# Mutational analysis of a minibinder against dTDP-4-dehydrorhamnose 3,5-epimerase

A site made largely of loops poses a mixed chemical problem: a binder must cover proline rings and other nonpolar groups while providing hydrogen-bond partners for the exposed backbone and polar side chains between them. Here such a site lies on dTDP-4-dehydrorhamnose 3,5-epimerase from Alphaproteobacteria, and the design is a 64-residue, three-helix minibinder. All structures and binding effects described are computed predictions, not experimental measurements.

Target sequence: MDVKTTDLPGVLVLKPRRFADQRGYFVETYNQRTFAEAGVDAQFVQDNQSFSAKAGTIRGLHFQLPPASQAKLVRAVRGAIFDVAVDLRAGSPTYGRWIGETLTAGGGEQLLIPRGFAHAFCTLEDDVEVAYKVDDYYAPTCESGLIWNDRDLKIEWPLEAGGAFLSDKDAKLGRFADFVSPFHFDASAP

Starting binder sequence: SEEYDLVDPKEREVHEKIKEAAKSGNAEALEEAFKELSKLQGGRYKISAEELEAMVKYYMKKYQ

The predicted pose of the binder on its target:
Amino acid sequence: MDVKTTDLPGVLVLKPRRFADQRGYFVETYNQRTFAEAGVDAQFVQDNQSFSAKAGTIRGLHFQLPPASQAKLVRAVRGAIFDVAVDLRAGSPTYGRWIGETLTAGGGEQLLIPRGFAHAFCTLEDDVEVAYKVDDYYAPTCESGLIWNDRDLKIEWPLEAGGAFLSDKDAKLGRFADFVSPFHFDASAP
Amino acid sequence: SEEYDLVDPKEREVHEKIKEAAKSGNAEALEEAFKELSKLQGGRYKISAEELEAMVKYYMKKYQ
Repeated sequence: MDVKTTDLPGVLVLKPRRFADQRGYFVETYNQRTFAEAGVDAQFVQDNQSFSAKAGTIRGLHFQLPPASQAKLVRAVRGAIFDVAVDLRAGSPTYGRWIGETLTAGGGEQLLIPRGFAHAFCTLEDDVEVAYKVDDYYAPTCESGLIWNDRDLKIEWPLEAGGAFLSDKDAKLGRFADFVSPFHFDASAP
Repeated sequence: SEEYDLVDPKEREVHEKIKEAAKSGNAEALEEAFKELSKLQGGRYKISAEELEAMVKYYMKKYQ
């Protein structure tokens, strides 16, 4: 398993080994033992999948609030995405900073996004499928988000001339300047 | 979207308690509802005292 750290502490890029032969390949897209050895200690309980038809589709920035916050393990099943994490942990040395990673079905990259981060992605081609694991169940009263094109976060989206395509809900999310985080950075956490 | 259709009936009741406690400014009821929800979801999130205070403030603003 290849594991790479990012500029946001706790956010990891993982690439499980693929075993190829003349038929194609086999990969364990998740294995609790091998992922725990790589630093993924979340206990995933729900798997989600989305399909997005248009390149430049943006979903996010999303998070669930405590007490139902979520770690996410994200991969592209079909096509490619630019996957974004934003550190929302009050007191974090990287509070309000973001990273983006290209995840492709062909490359098999996965992004670990810890609890206390916002998540979004932008599709890089038509007909993209994204799968992700979460370590807490859907909790409608805990849903929240931040606007994708926030002037203070300054996320650099890889958009073509046609611009972004979003749901009405995601286009109306709140601003980071008005956000008072309920998440706390725990300097003693691994 | 019918988001409550994906939610366990016992959890739906707790979500209503969260909304009502937040709207009414009842911090004690809100804290109790948070603990109830956490138990129903397997107790995977440990709530610190600092987080609980910040959560109460956030939810009261969210549902005002």

Each round mutates the parent sequence, meaning the best design so far, and is compared with it. Target residues are identified as such, and all others belong to the binder.

Round 1. K62R replaces a helix 3 lysine that rests against target L65 and hydrogen-bonds to the backbone of target E143. As a result, predicted affinity decreases, and the mutation is dropped. Arginine keeps the hydrogen bond but loses the leucine contact, while Y63 stops packing against target T141. The slimmer lysine probably combines the polar and nonpolar roles more easily.

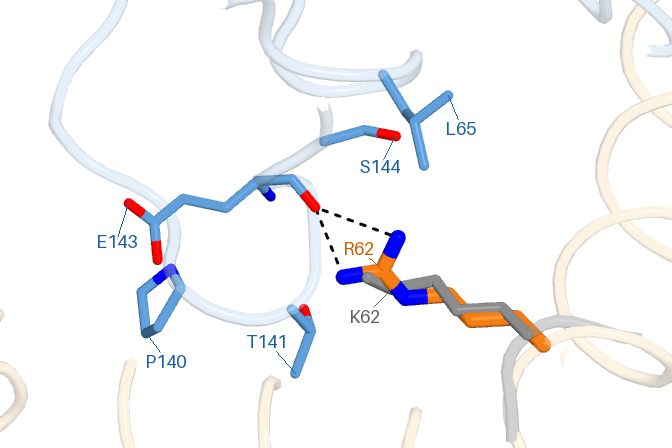
Close-up of K62R (old side chain gray, new orange) with target L65, T141 and E143 (blue). Each close-up shows one of several predicted models, with close polar atoms joined by dashes; the text follows the consensus of the predictions, so the two can differ.

Round 2. E50V and A54D alter helix 3, where E50 grazes target H184 and A54 lies against target P182. In essence, the pair leaves modelled binding as it was, and the parent sequence stands. V50 remains marginal, and D54 exchanges the proline contact for a hydrogen bond to target H184, possibly an even trade.

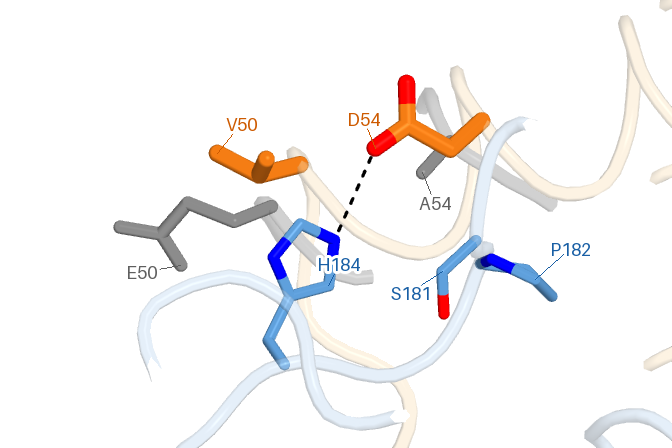
A54D and E50V beside target S181, P182 and H184.

Round 3. A54F puts an aromatic ring in place of the methyl group touching target P182. The variant is predicted to be affinity-enhancing and becomes the parent sequence. F54 meets the same proline and plausibly covers more of it, since aromatic faces pair well with proline rings. The binder's N-terminus also rearranges, giving up some packing as S1, E2 and Y4 make polar contacts with target H62, R59 and Q46, respectively.

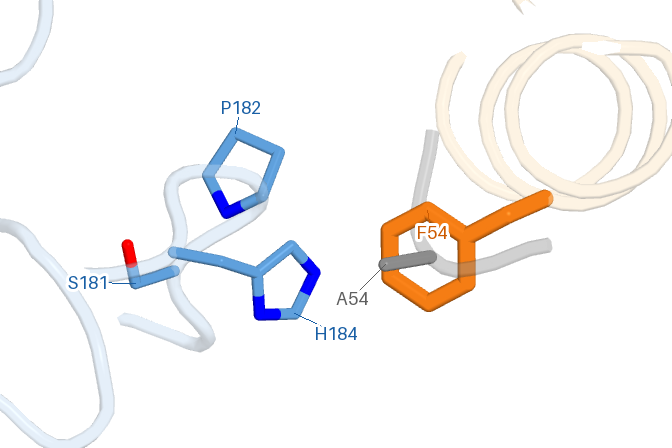
A54F beside target S181, P182 and H184.

Round 4. E51D and Y59K both fall in helix 3. E51 brushes target P66, while Y59 lies against target L65 and C142 and hydrogen-bonds to the backbone of target P66. Predicted affinity after these mutations is sharply reduced, and neither is kept. The binder shifts, with D51 against target P66 and K59 bonded to the backbone of target T141. Loss of the tyrosine's combined packing and bonding is the likelier cause, although the two effects are not separated.

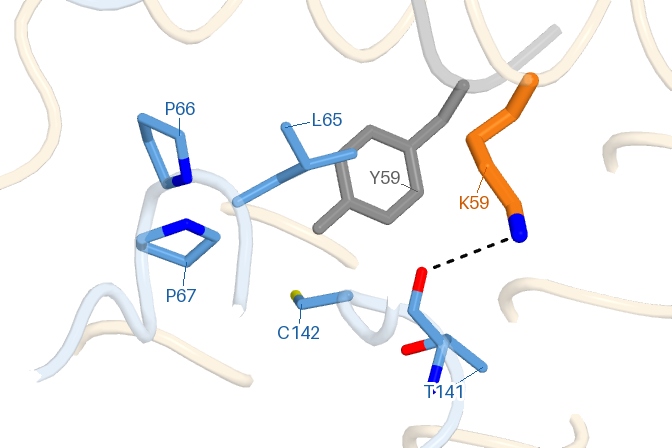
Y59K with target L65, P66, T141 and C142.

Round 5. R44Q and Y45W change the loop after helix 2, where R44 contacts target V45 and Y45 covers target P66 and P67. Taken together, they appear to disfavor binding in the model and are discarded. W45 still covers both prolines, and Q44 hydrogen-bonds to target R115 and the backbone of target D135. The new bonds may not repay the lost positive charge or the cost of fitting a larger ring.

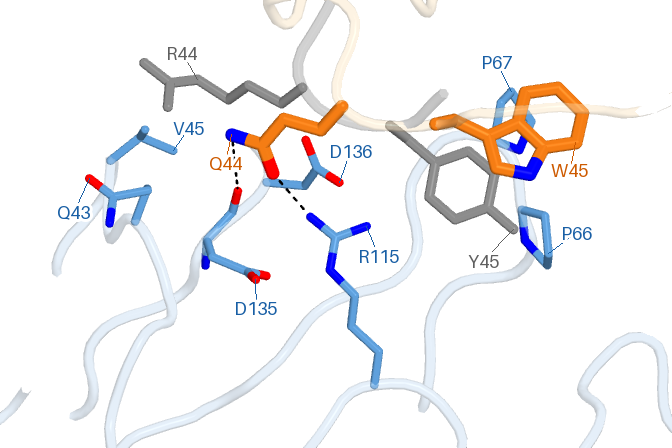
Y45W and R44Q with target V45, P66, P67, R115 and D135.

Round 6. Y63N removes a helix 3 ring that lies on target T141 and hydrogen-bonds to its backbone. With this mutation, the binder is expected to grip the target far less well, so Y63 stays. N63 makes no stable contact, presumably because asparagine is too short to supply either interaction.

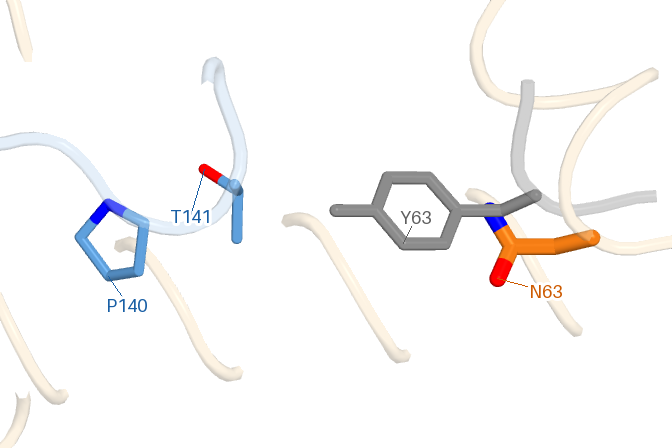
Y63N near target P140 and T141.

Round 7. L6G removes an N-terminal loop side chain touching target Y138 and P140, and Q41H replaces a helix 2 glutamine that hydrogen-bonds to target D136 and contacts target Y137. As a result, computed affinity increases, and both enter the parent sequence. G6 only skims target Y138, whereas H41 retains the glutamine's interactions and adds packing against target D136, as does R44. A closer fit around this aspartate may explain the gain, though this round alone cannot assign credit. The N-terminal polar contacts from round 3 disappear, which suggests they are dispensable.

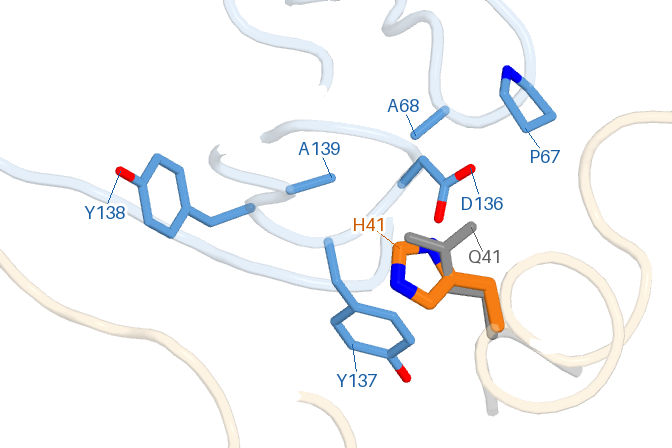
Q41H with target A68, D136, Y137 and Y138.

Round 8. I18L moves the branch point of a helix 1 side chain resting on target T141. Predicted affinity after the mutation is essentially unchanged, and I18 is retained. Leucine makes the same contact, so either shape seems to fit.

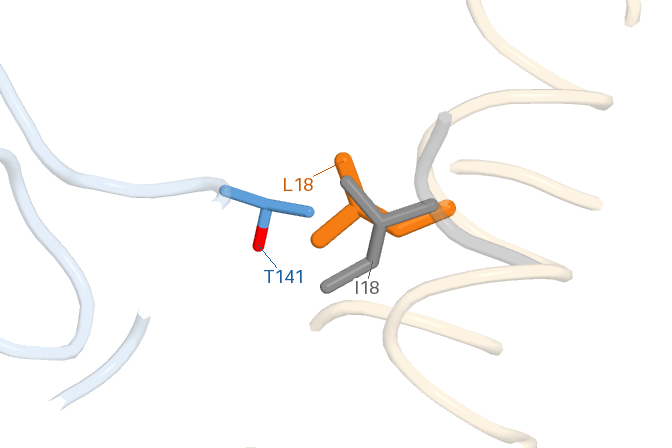
I18L beside target T141.

Round 9. F34L shrinks a helix 2 residue that sits against target P67. Taken on its own, it appears to favor binding in the model, and it joins the parent sequence. L34 hardly reaches the proline, but S38 now contacts it. Removing the bulky ring may let the helix settle more comfortably against the target loop.

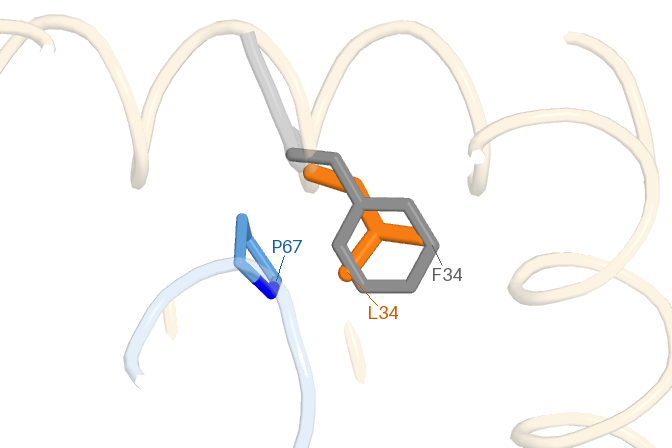
F34L beside target P67.

Round 10. K19F replaces a helix 1 lysine that leans on target T141. With it, the binder is predicted to grip the target about as well as before, and K19 stays. F19 makes only glancing contact with the threonine, suggesting that this position contributes little.

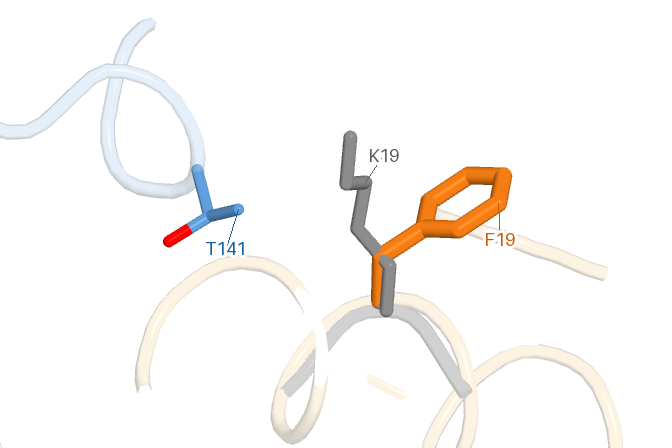
K19F beside target T141.

Round 11. G6L restores the original leucine where glycine skims target Y138. Predicted affinity holds as a result, and the parent sequence keeps G6. L6 finds no lasting contact, and Y4 moves from target Y138 to target P140. This indifference at position 6 points to Q41H as the probable source of the gain in round 7.

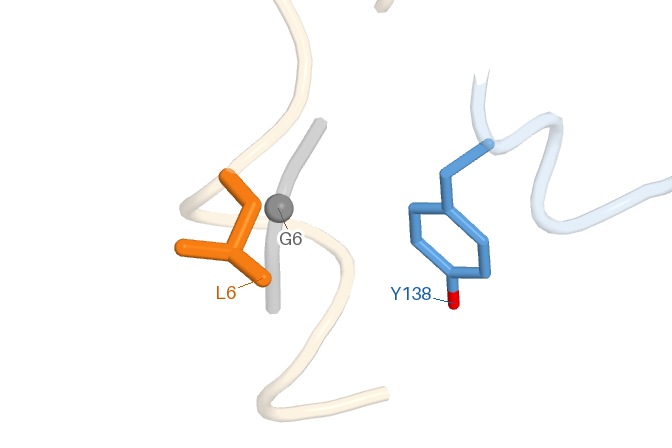
G6L near target Y138.

Round 12. M55T shortens a helix 3 side chain spanning target P66 and P182, and Y63F removes the hydroxyl from the tyrosine bonded to the backbone of target T141. Their net effect is to reduce modelled binding, and both are dropped. T55 reaches only target P66, and F63 keeps its packing without the hydrogen bond. F54 also leaves target P182, and Y58 loses its bond to the backbone of target V180. Either mutation could be responsible.

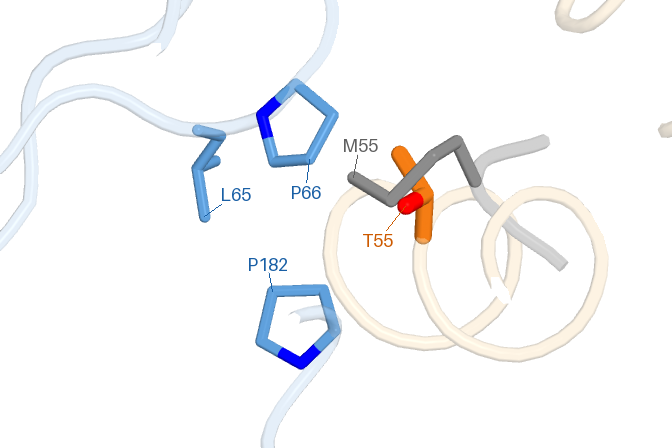
M55T with target L65, P66 and P182.

Round 13. H15W and H41T replace two histidines. H15, in helix 1, lies along target A139, P140 and T141 and hydrogen-bonds to the threonine, while H41 engages target D136 and Y137. The variant is predicted to be strongly affinity-lowering and is set aside. In a shifted pose, W15 retains only the threonine interactions, and T41 touches target A68 and A139 instead of its former partners. Both the bulk of tryptophan and the lost bond to aspartate are plausible causes.

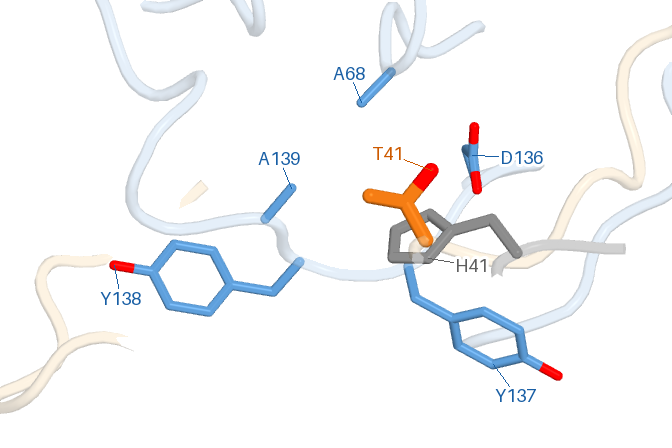
H41T with target A68, D136, Y137 and A139.

Round 14. H41K changes only the histidine that hydrogen-bonds to target D136 and nestles against it and target Y137. Computed affinity after the mutation is greatly reduced, so H41 remains. Despite its positive charge, K41 leaves the aspartate, contacting target A68 and A139 and bonding to the backbone of target Y138. Shape and hydrogen-bond geometry therefore seem to matter more here than charge.

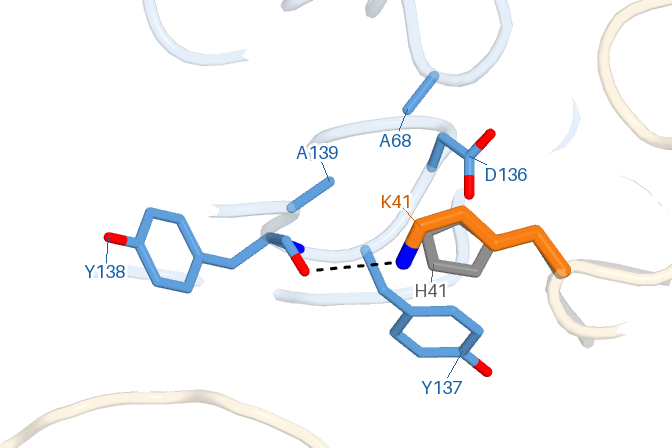
H41K with target A68, D136, Y137, Y138 and A139.

Round 15. H15L replaces the histidine lying along target A139 to T141, and F54N replaces the ring on target P182. Taken together, they appear to disfavor binding strongly in the model, and neither is adopted. The binder repositions, and L15 touches only target T141, without a hydrogen bond. N54 still meets the proline and bonds to the backbone of target F183. Both variants lacking H15 change pose, hinting that it anchors helix 1, but neither tests it alone.

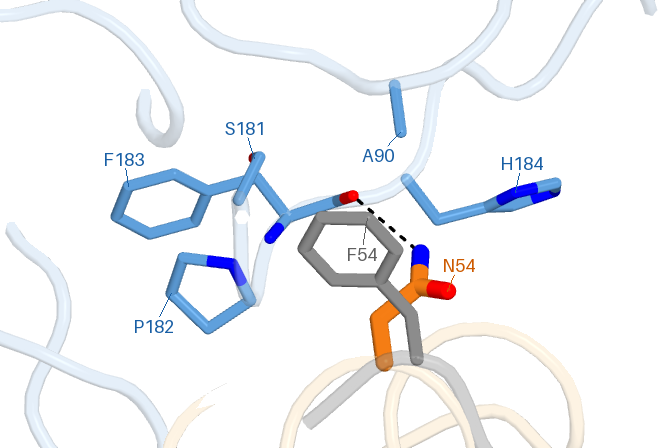
F54N, with the old binder laid onto the new pose, near target P182, F183 and H184.

Round 16. R44V replaces a loop arginine that contacts target V45 and D136, hydrogen-bonds to target Y137, and bonds through its own backbone to target R115. With valine, the binder is expected to grip the target less well, and R44 is kept. V44 merely brushes target R115 and D135, and Y45 loses contact with target S69. A short, branched, nonpolar side chain probably cannot sustain this network.

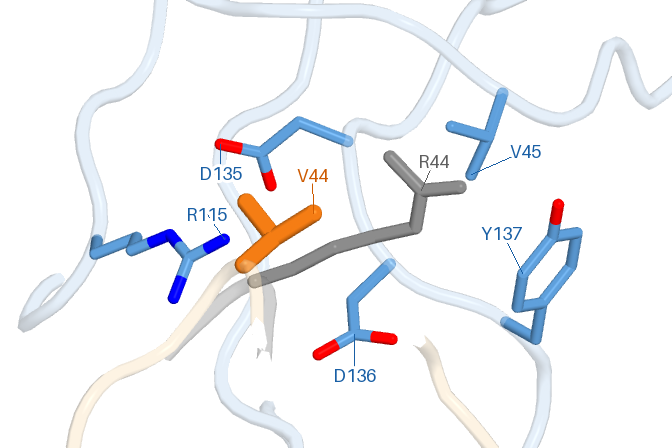
R44V with target V45, R115, D135, D136 and Y137.

Round 17. F54L substitutes an aliphatic side chain for the ring on target P182. By itself, it appears to disfavor predicted binding and is not carried forward. L54 has no persistent target contact, which suggests that the position needs the reach or flat face of phenylalanine as well as its hydrophobicity.

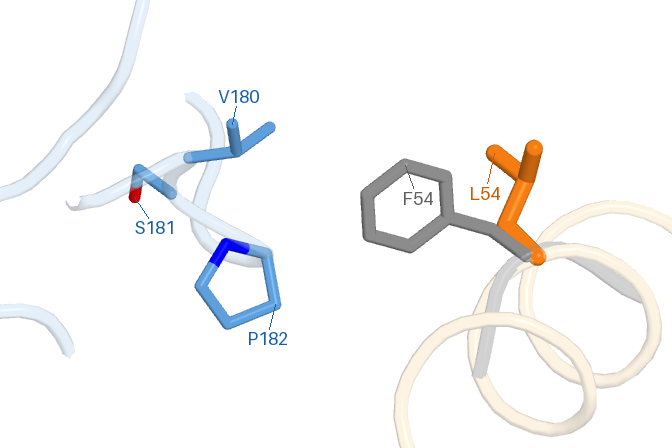
F54L near target V180, S181 and P182.

Round 18. R44Q replaces the arginine engaging target V45, R115, D136 and Y137, and Y59L replaces the tyrosine engaging target L65, P66 and C142. With both, the binder is predicted to grip the target far more weakly, and the parent sequence stands. Q44 contacts only target Q43, and L59 scarcely reaches target T141. M55 also loses target P182, and Y58 its bond to target V180. The decline probably reflects disruption of both contact clusters, in unknown proportions.

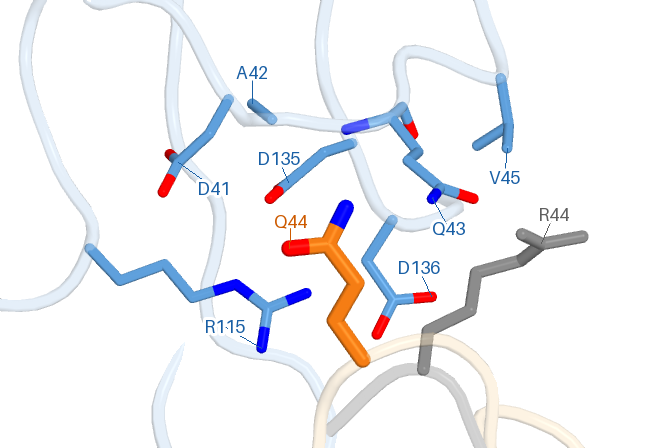
R44Q with target Q43, V45, R115 and D136.

The best design carries L6G, F34L, Q41H and A54F. It is predicted to bind far better than the starting design, and its interface is modelled with confidence.

Final binder sequence: SEEYDGVDPKEREVHEKIKEAAKSGNAEALEEALKELSKLHGGRYKISAEELEFMVKYYMKKYQ

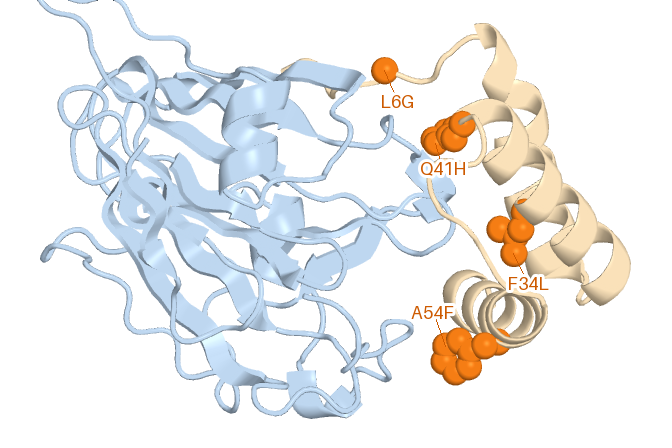
The whole final complex, with the target pale blue, the binder pale orange and the side chains that differ from the start as orange spheres.

Against this target, the predictions favor side chains that pack and hydrogen-bond at once. Single mutations support histidine at 41 against target D136 and Y137, arginine at 44 beside the same residues, lysine at 62 between target L65 and the E143 backbone, and tyrosine at 63 on target T141. Paired mutations suggest, less directly, keeping H15 along target A139 to T141 and Y59 against target L65, P66 and C142.

Around the prolines, the preferred size depends on position. The predictions favor phenylalanine at 54 over target P182 and possibly a long methionine at 55, but the smaller leucine at 34 near target P67. Y45 and Y58 also cover prolines, although neither is tested alone. Positions 6, 18 and 19 tolerate the substitutions tried. The changes to avoid are shortening the side chains at 44 and 63, giving up the ring at 54, placing arginine at 62, and relying on a lysine's charge at 41 in place of a histidine that fits.